The target is a flowering-plant chitinase, possibly a single domain of it: MTGQWTPNGNDLVASDATVSFKTAFWFWMTPQSPKPSCHAVITGQWTPSADDQAAGRVPGYGEITNIINGGVECGHGADDKVADRIGFYKRYCDMLGVSYGDNLDCYNQRPYPPS

The starting binder is an antibody Fv, numbered sequentially along each chain: VH: DVQLQESGPSLVKPSQTLSLTCSVTGDSITSSLWSWIRKFPGNRLEYMGYVSSSGKTYYNPSLKSRISITRDTSKNQYYLDLNSVTTEDTATYYCANTPGFYWGQGTLVTVSA VL: DIVLTQSPATLSVTPGNSVSLSCRASQSVTELLHWYQQKSHESPRLLIKYADELESGIPSRFRGRGRGTRFRLSINSVETEDFGMYFCQQRFSNLKTFGGGTKLEIK

The two are predicted to dock like this:
């Protein structure tokens, strides 16, 4: 039963959720050179640079994975975490009625260097 | 709530274009991915292609030179055109959507001289 | 193309008994596999989505399992209304292929 939860916690939880959402949204929308923003990639507004092309980075969900966690997940061939991300991405696409697009994995994309 | 209904001719001559309409009620055509699937005699199902909510299309490579899927958002309909048909295109044609995975009743199209 | 192989092609069962239907994919489709039932003169009806999620309104005697290349549909205590064709469909690729089907018939 959720009957006992905090009335004051509503204000606190709402404030925390708003700050968390604004932070995640800012990260999604903000390029972090040499990374494009996730928004630019998913909306088709990103054109890969010569360095990106040499690294195998191409428009598609795989590049989103590379931006978010490429150092761990990309460039090593088949990866179970990447496959799981693709599965959830496709279910979300199904829910929205959109196509999956191309280039869904980053198995052969070079990660971005650590800073 | 979402209902799909196929319509079009039941008989088409070889070398002509098979044209079908899917009429959609209970949802907007722009909010879903819309597919055409056909069932051959002998219970084999073949996925033909789709048009997405954004208007992107995908076609089965075996049909790519002959198939077109289009939509008319003002009529809430989408369409199948299959060119240069042969008797091997005789099948029951279904429209279907994602999400929800609703199917129309199907319409039998016979290709015969 | 991702090929789905369903077995057996025909399965005869006495109502009240349980059965299991197989669908094997030529490459991994993760969990992106659906099961449909089609009775004579009807459209396909979704039973199981995403390998193991029961569609709303489908009896709990239906159960899906699997991931990757091997999938099964189980029907506990088959009822007379369950006889008909069963198809699996993968949605991993843009070309959303179907299996050849299993006919479930009365023994």

The site is a helical stretch of the target around D84, K90, R91 and D94, with the loop that follows through S99 and Y100. The light chain meets the helix: its E31 and E53 form salt bridges with target R91, its R67 with target D84, and its R91 with target D94. The heavy chain lies against target D94, M95, G97 and S99.

Every structure and effect on binding here is computed, not measured. Each candidate is made from and compared with the reference, the best design so far.

## Candidate 1

What is the expected binding outcome of light-chain S28W/T30A?

Likely impaired relative to the reference. Both positions are in CDR-L1, where S28 has no steady contact and T30 only grazes target A83. The candidate yields no reliable pose, and these sparse contacts do not explain the loss.

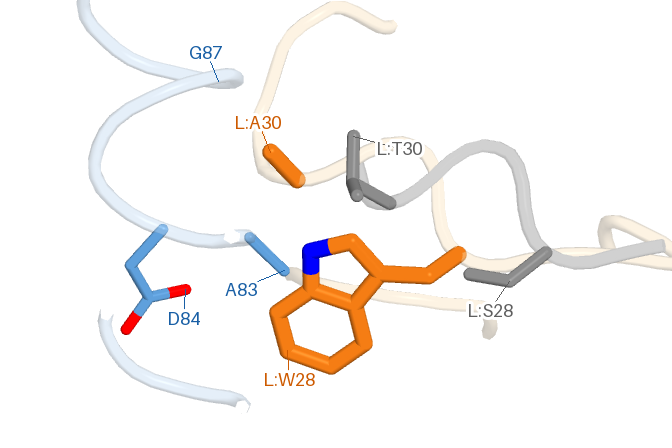
Light-chain S28W/T30A near target A83, D84 and G87, with old side chains gray, new ones orange and target residues blue. Dashes in these pictures mark polar contacts in a single prediction; only those that persist from model to model count as bonds in the text.

## Candidate 2

What happens to predicted affinity with heavy-chain S52N and light-chain F92D?

It rises. In CDR-H2, heavy-chain S52 only brushes the target loop, whereas N52 hydrogen-bonds to target S99. In CDR-L3, light-chain D92 replaces the phenylalanine's packing on target K90 with a salt bridge, keeping the backbone hydrogen bond. Either polar contact could account for the gain. Both mutations enter the reference.

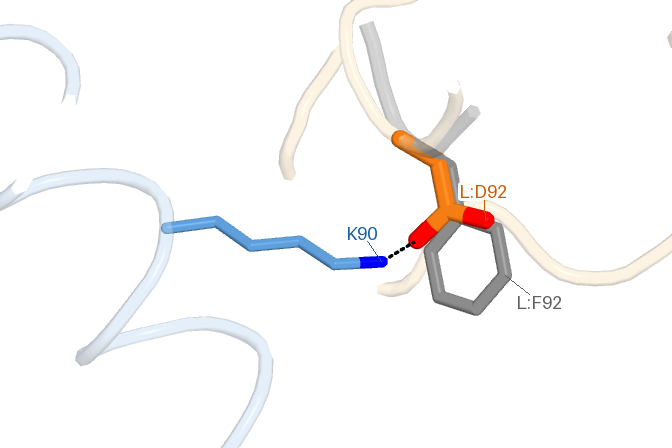
Light-chain F92D beside target K90.

## Candidate 3

Would heavy-chain S31Q/L33T with light-chain L32D be predicted to bind weaker or stronger?

Weaker, most likely. In CDR-H1 of the reference, S31 skims target L96 and L33 packs on target G97, while light-chain L32 rests on target K90 and R91. Making both leucines smaller and polar may cost useful packing, but no dependable pose emerges to show it.

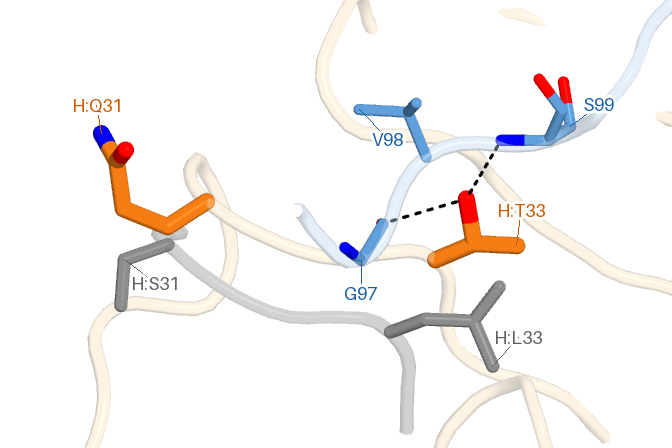
Heavy-chain L33T/S31Q near target G97, V98 and S99.

## Candidate 4

How is binding expected to change with heavy-chain L33V/Y50A and light-chain S93V?

It is likely impaired. Heavy-chain L33 and Y50 cover target G97 and S99, while light-chain S93 has only a glancing contact with target Y100. Shrinking the first two plausibly leaves the loop less supported, though the new arrangement cannot be modelled confidently.

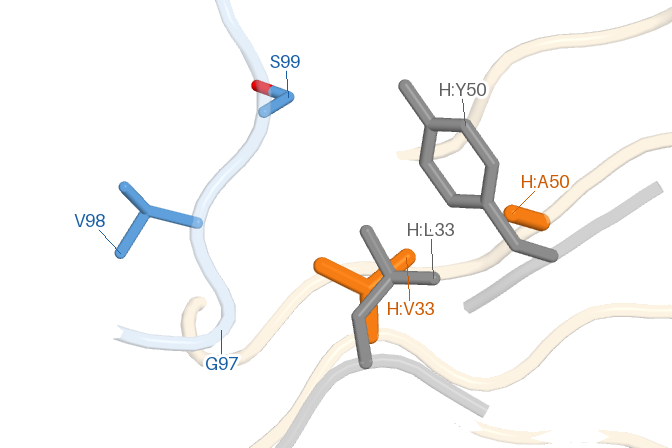
Heavy-chain L33V/Y50A near target G97, V98 and S99.

## Candidate 5

What does light-chain Y50E/R91V/D92Y do to computed affinity?

It holds steady, but in a different pose. Light-chain Y50 gives up its contacts with target R91 and D94, and the salt bridges from light-chain R91 and D92 disappear. Instead, E50 packs on target T47, V91 grazes target V58, and Y92 packs on target P59 while its backbone bonds to target N103. The tie therefore says little about the original site, and the reference stays.

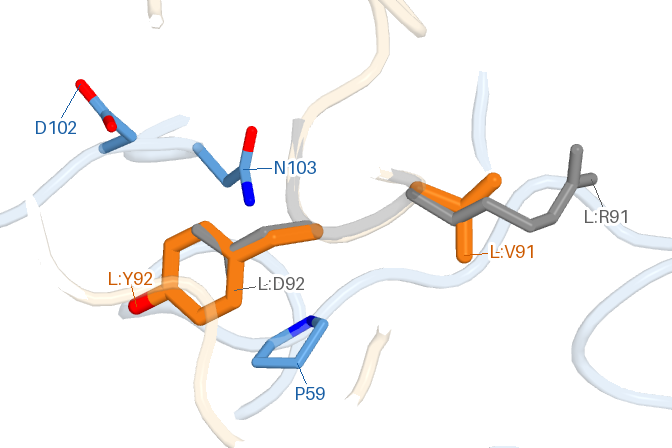
Light-chain D92Y/R91V with target P59, D102 and N103, the old binder overlaid on the new pose.

## Candidate 6

Should heavy-chain S32T with light-chain L32I/Y50F bind weaker or stronger in the model?

Much weaker, most likely, with no trustworthy pose. Heavy-chain S32 scarcely reaches target G97. Light-chain Y50, in CDR-L2, packs on target R91 and hydrogen-bonds to target D94, and phenylalanine lacks the hydroxyl for such a bond. Isoleucine also reshapes the side chain resting on target K90 and R91. Either light-chain change might matter, conservative as both look.

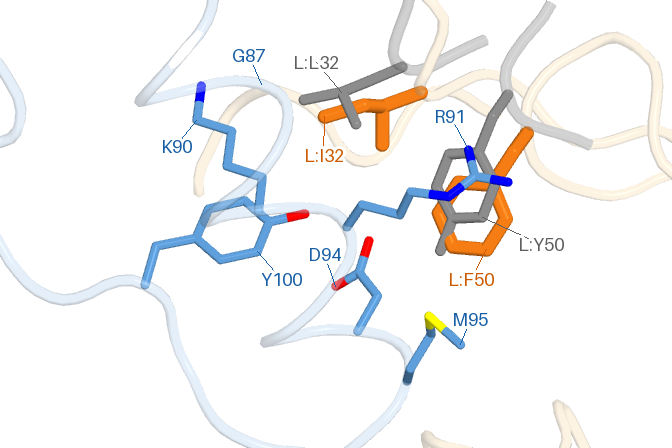
Light-chain L32I/Y50F near target K90, R91 and D94.

## Candidate 7

What binding outcome is expected from heavy-chain L33D with light-chain L32M/D92F?

Likely worse than the reference. The pose shifts, and heavy-chain D33 hydrogen-bonds to target S99 where leucine packed on target G97. Light-chain M32 covers target G87 and K90 instead of K90 and R91, and F92 trades the K90 salt bridge for packing on target A83 and I86. Heavy-chain Y50 and T98 lose their packing on target S99 and D94. The new contacts apparently do not repay these losses.

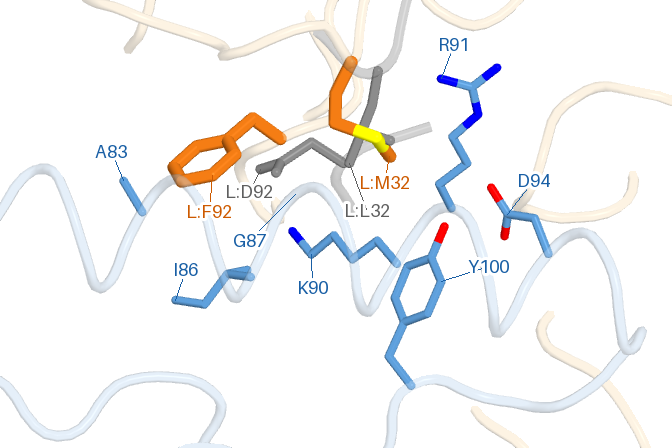
Light-chain L32M/D92F with target A83, I86, G87, K90 and R91.

## Candidate 8

How does predicted affinity respond to light-chain Y50D/D92F?

It falls sharply, and no convincing pose is found. F92 cannot keep the salt bridge to target K90. D50 removes the ring lying on target R91 and would put a negative charge near target D94. That repulsion is a plausible cause, but the two mutations cannot be separated.

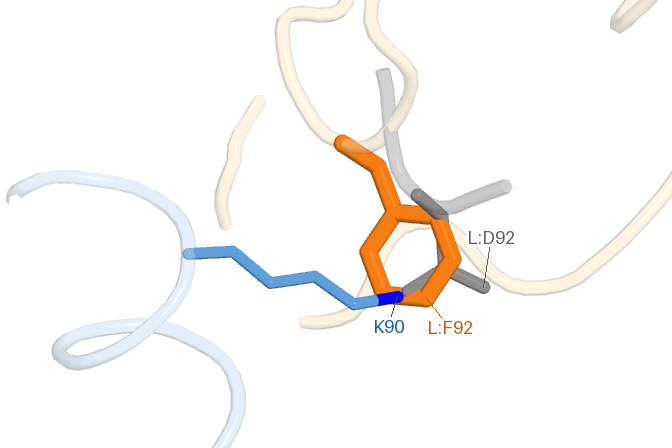
Light-chain D92F beside target K90.

## Candidate 9

Would light-chain S28W alone make predicted binding weaker or stronger?

Probably neither. Tryptophan, like serine, finds no steady contact, so its large ring seems to add nothing. Hydrogen bonds from heavy-chain S53 to target G97 and from light-chain K96 to target Y100 drop out at little apparent cost. The mutation is not kept.

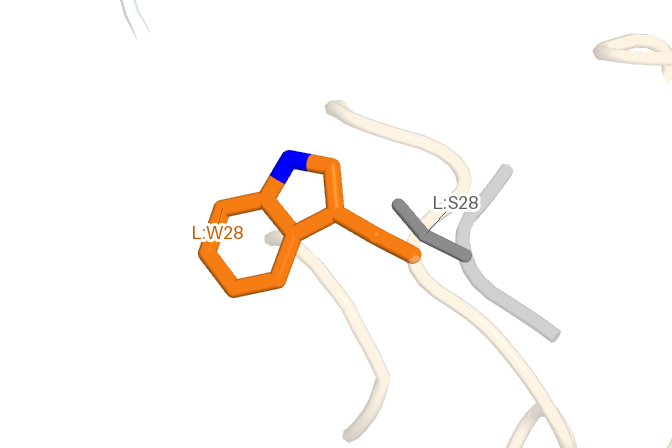
Light-chain S28W, with no target residue close enough to be drawn.

## Candidate 10

What is the expected outcome of heavy-chain N52E for binding?

Likely improved relative to the reference. Glutamate keeps the hydrogen bond to target S99, adds a bond to its backbone and packs against it. Heavy-chain L33 also gains packing there. The longer side chain probably grips the loop better, even though the same bonds lapse as in candidate 9. E52 is carried forward.

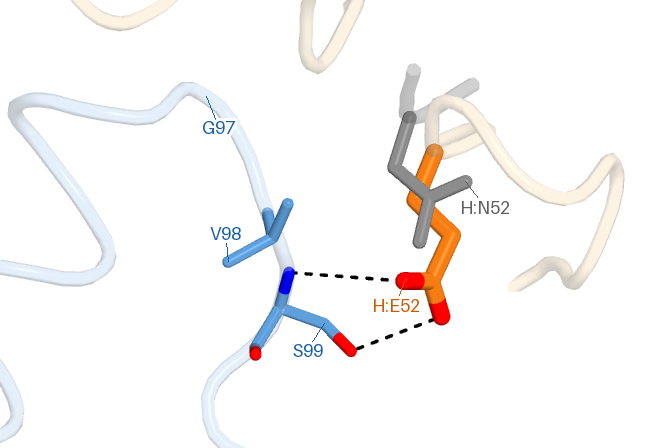
Heavy-chain N52E beside target G97, V98 and S99.

## Candidate 11

What happens to modelled affinity when light-chain S28W/E31Q/D92L is introduced?

It drops steeply, leaving no reliable pose. Light-chain S28 has no steady contact to lose, but E31 and D92 form salt bridges with target R91 and K90. Neutralizing both acids at once probably leaves this positive patch poorly matched.

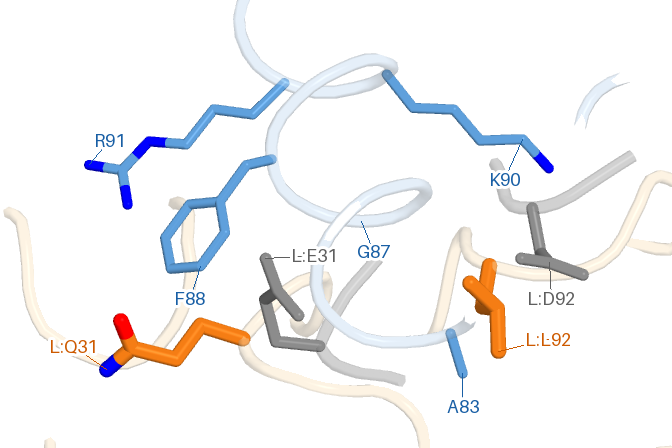
Light-chain D92L/E31Q near target K90 and R91.

## Candidate 12

Would heavy-chain L33Y with light-chain D92L be expected to bind weaker or stronger?

Far weaker, most likely. The pose shifts, and heavy-chain Y33 leaves target G97 to hydrogen-bond with target S99 and the Y100 backbone, also packing on Y100. Light-chain L92 exchanges the K90 salt bridge for packing on target A83 and I86. Heavy-chain K56 gains a salt bridge to target D102, but heavy-chain E52 loses much of its hold on S99 and sits close to that same aspartate. Like-charge repulsion may contribute to the loss.

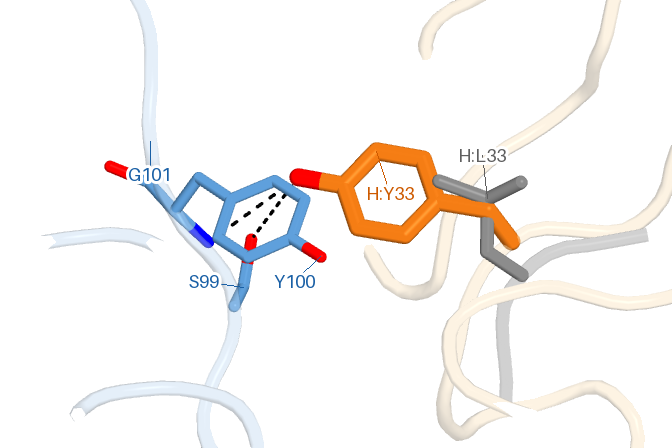
Heavy-chain L33Y with target S99, Y100 and G101, the old binder overlaid on the new pose.

## Candidate 13

What binding outcome is expected from heavy-chain L33Y with light-chain T30A/D92L?

Likely improved relative to the reference. The pose shifts, and heavy-chain Y33 and K56 and light-chain L92 make the same contacts as in candidate 12. Light-chain T30 packed on target A83, whereas A30 just skims target A83, D84 and G87. Light-chain Q27 now packs on target A78, and the close approach of heavy-chain E52 to target D102 is not seen.

Only T30A separates the two candidates, so it makes the difference in this background, perhaps by letting CDR-L1 settle against the helix. Its presence in candidate 1 shows that it is no general remedy. All three mutations enter the reference.

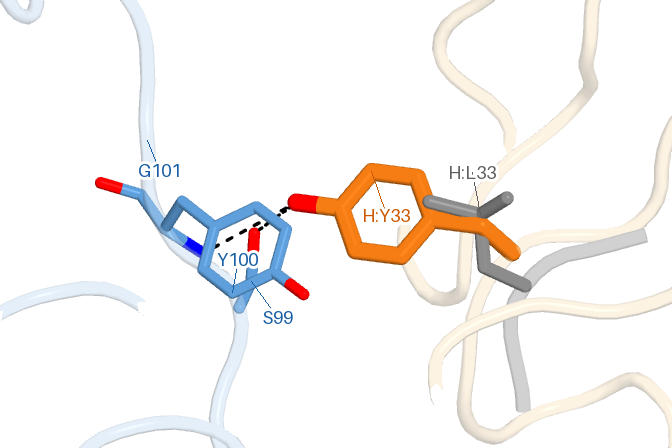
Heavy-chain L33Y with target S99, Y100 and G101, the old binder overlaid on the new pose.

## Candidate 14

What does heavy-chain Y33V with light-chain Q27V do to predicted affinity?

It falls a long way. Light-chain V27 still packs on target A78, but heavy-chain V33 retains none of the tyrosine's contacts with target S99 and Y100. Valine is short and has no hydroxyl, making Y33V the likelier cause.

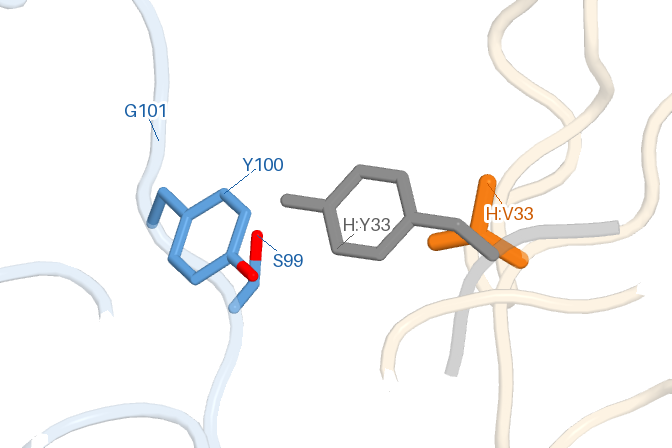
Heavy-chain Y33V near target S99, Y100 and G101.

## Candidate 15

Would heavy-chain P99K with light-chain R91Y/L92W bind weaker or stronger in the model?

Much weaker, most likely. In CDR-H3, K99 keeps the proline's packing on target D94 and adds a bond to its backbone. Light-chain Y91 bonds to target D94, replacing a backbone bond to target K90. Light-chain W92 keeps the leucine's contacts and adds packing on target Y107 and a bond to the target A83 backbone. However, heavy-chain Y33 loses target Y100 and light-chain Q27 loses target A78, suggesting that the added bulk disturbs the wider fit.

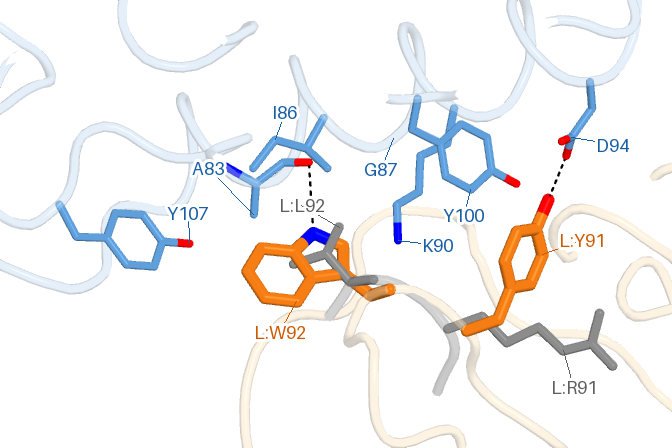
Light-chain L92W/R91Y with target A83, I86, K90, D94 and Y107.

## The resulting design

Candidate 13 is the best overall, carrying heavy-chain L33Y/S52E and light-chain T30A/F92L relative to the start. It is predicted to bind far better than the starting design, with moderate confidence in the modelled interface.

Its sequence is: VH: DVQLQESGPSLVKPSQTLSLTCSVTGDSITSSYWSWIRKFPGNRLEYMGYVESSGKTYYNPSLKSRISITRDTSKNQYYLDLNSVTTEDTATYYCANTPGFYWGQGTLVTVSA VL: DIVLTQSPATLSVTPGNSVSLSCRASQSVAELLHWYQQKSHESPRLLIKYADELESGIPSRFRGRGRGTRFRLSINSVETEDFGMYFCQQRLSNLKTFGGGTKLEIK

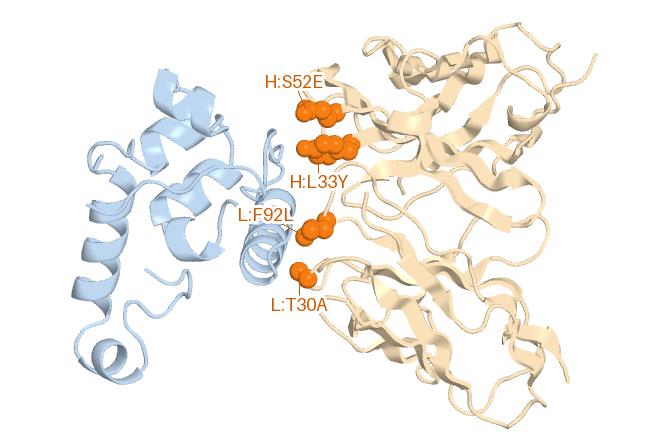
The final complex, with the target pale blue, the binder pale orange and side chains that differ from the start as orange spheres.

## What the target wants

Along the helix, the predictions favor complementary charges: light-chain E31 and E53 for target R91, and light-chain R67 for target D84. Light-chain L32 and Y50 and heavy-chain P99 pack around target K90, R91 and D94. Light-chain position 92 keeps its backbone bond to target K90 and suits either aspartate pairing with that lysine or, in the shifted pose, leucine covering target A83 and I86.

At the loop, the predictions favor heavy-chain Y33, whose ring and hydroxyl suit target S99 and Y100, with heavy-chain K56 opposite target D102. The tyrosine and leucine pay off together only when light-chain position 30 is trimmed to alanine. Heavy-chain E52 helps in the earlier pose, but its role after the shift is unclear.

The results argue against valine at heavy-chain 33, acids close to target D102, neutralizing light-chain 31 and 92 together, and adding bulk to both CDR3 loops at once. No candidate replacing light-chain L32 or Y50 improves predicted binding either, though all these warnings come from combined mutations.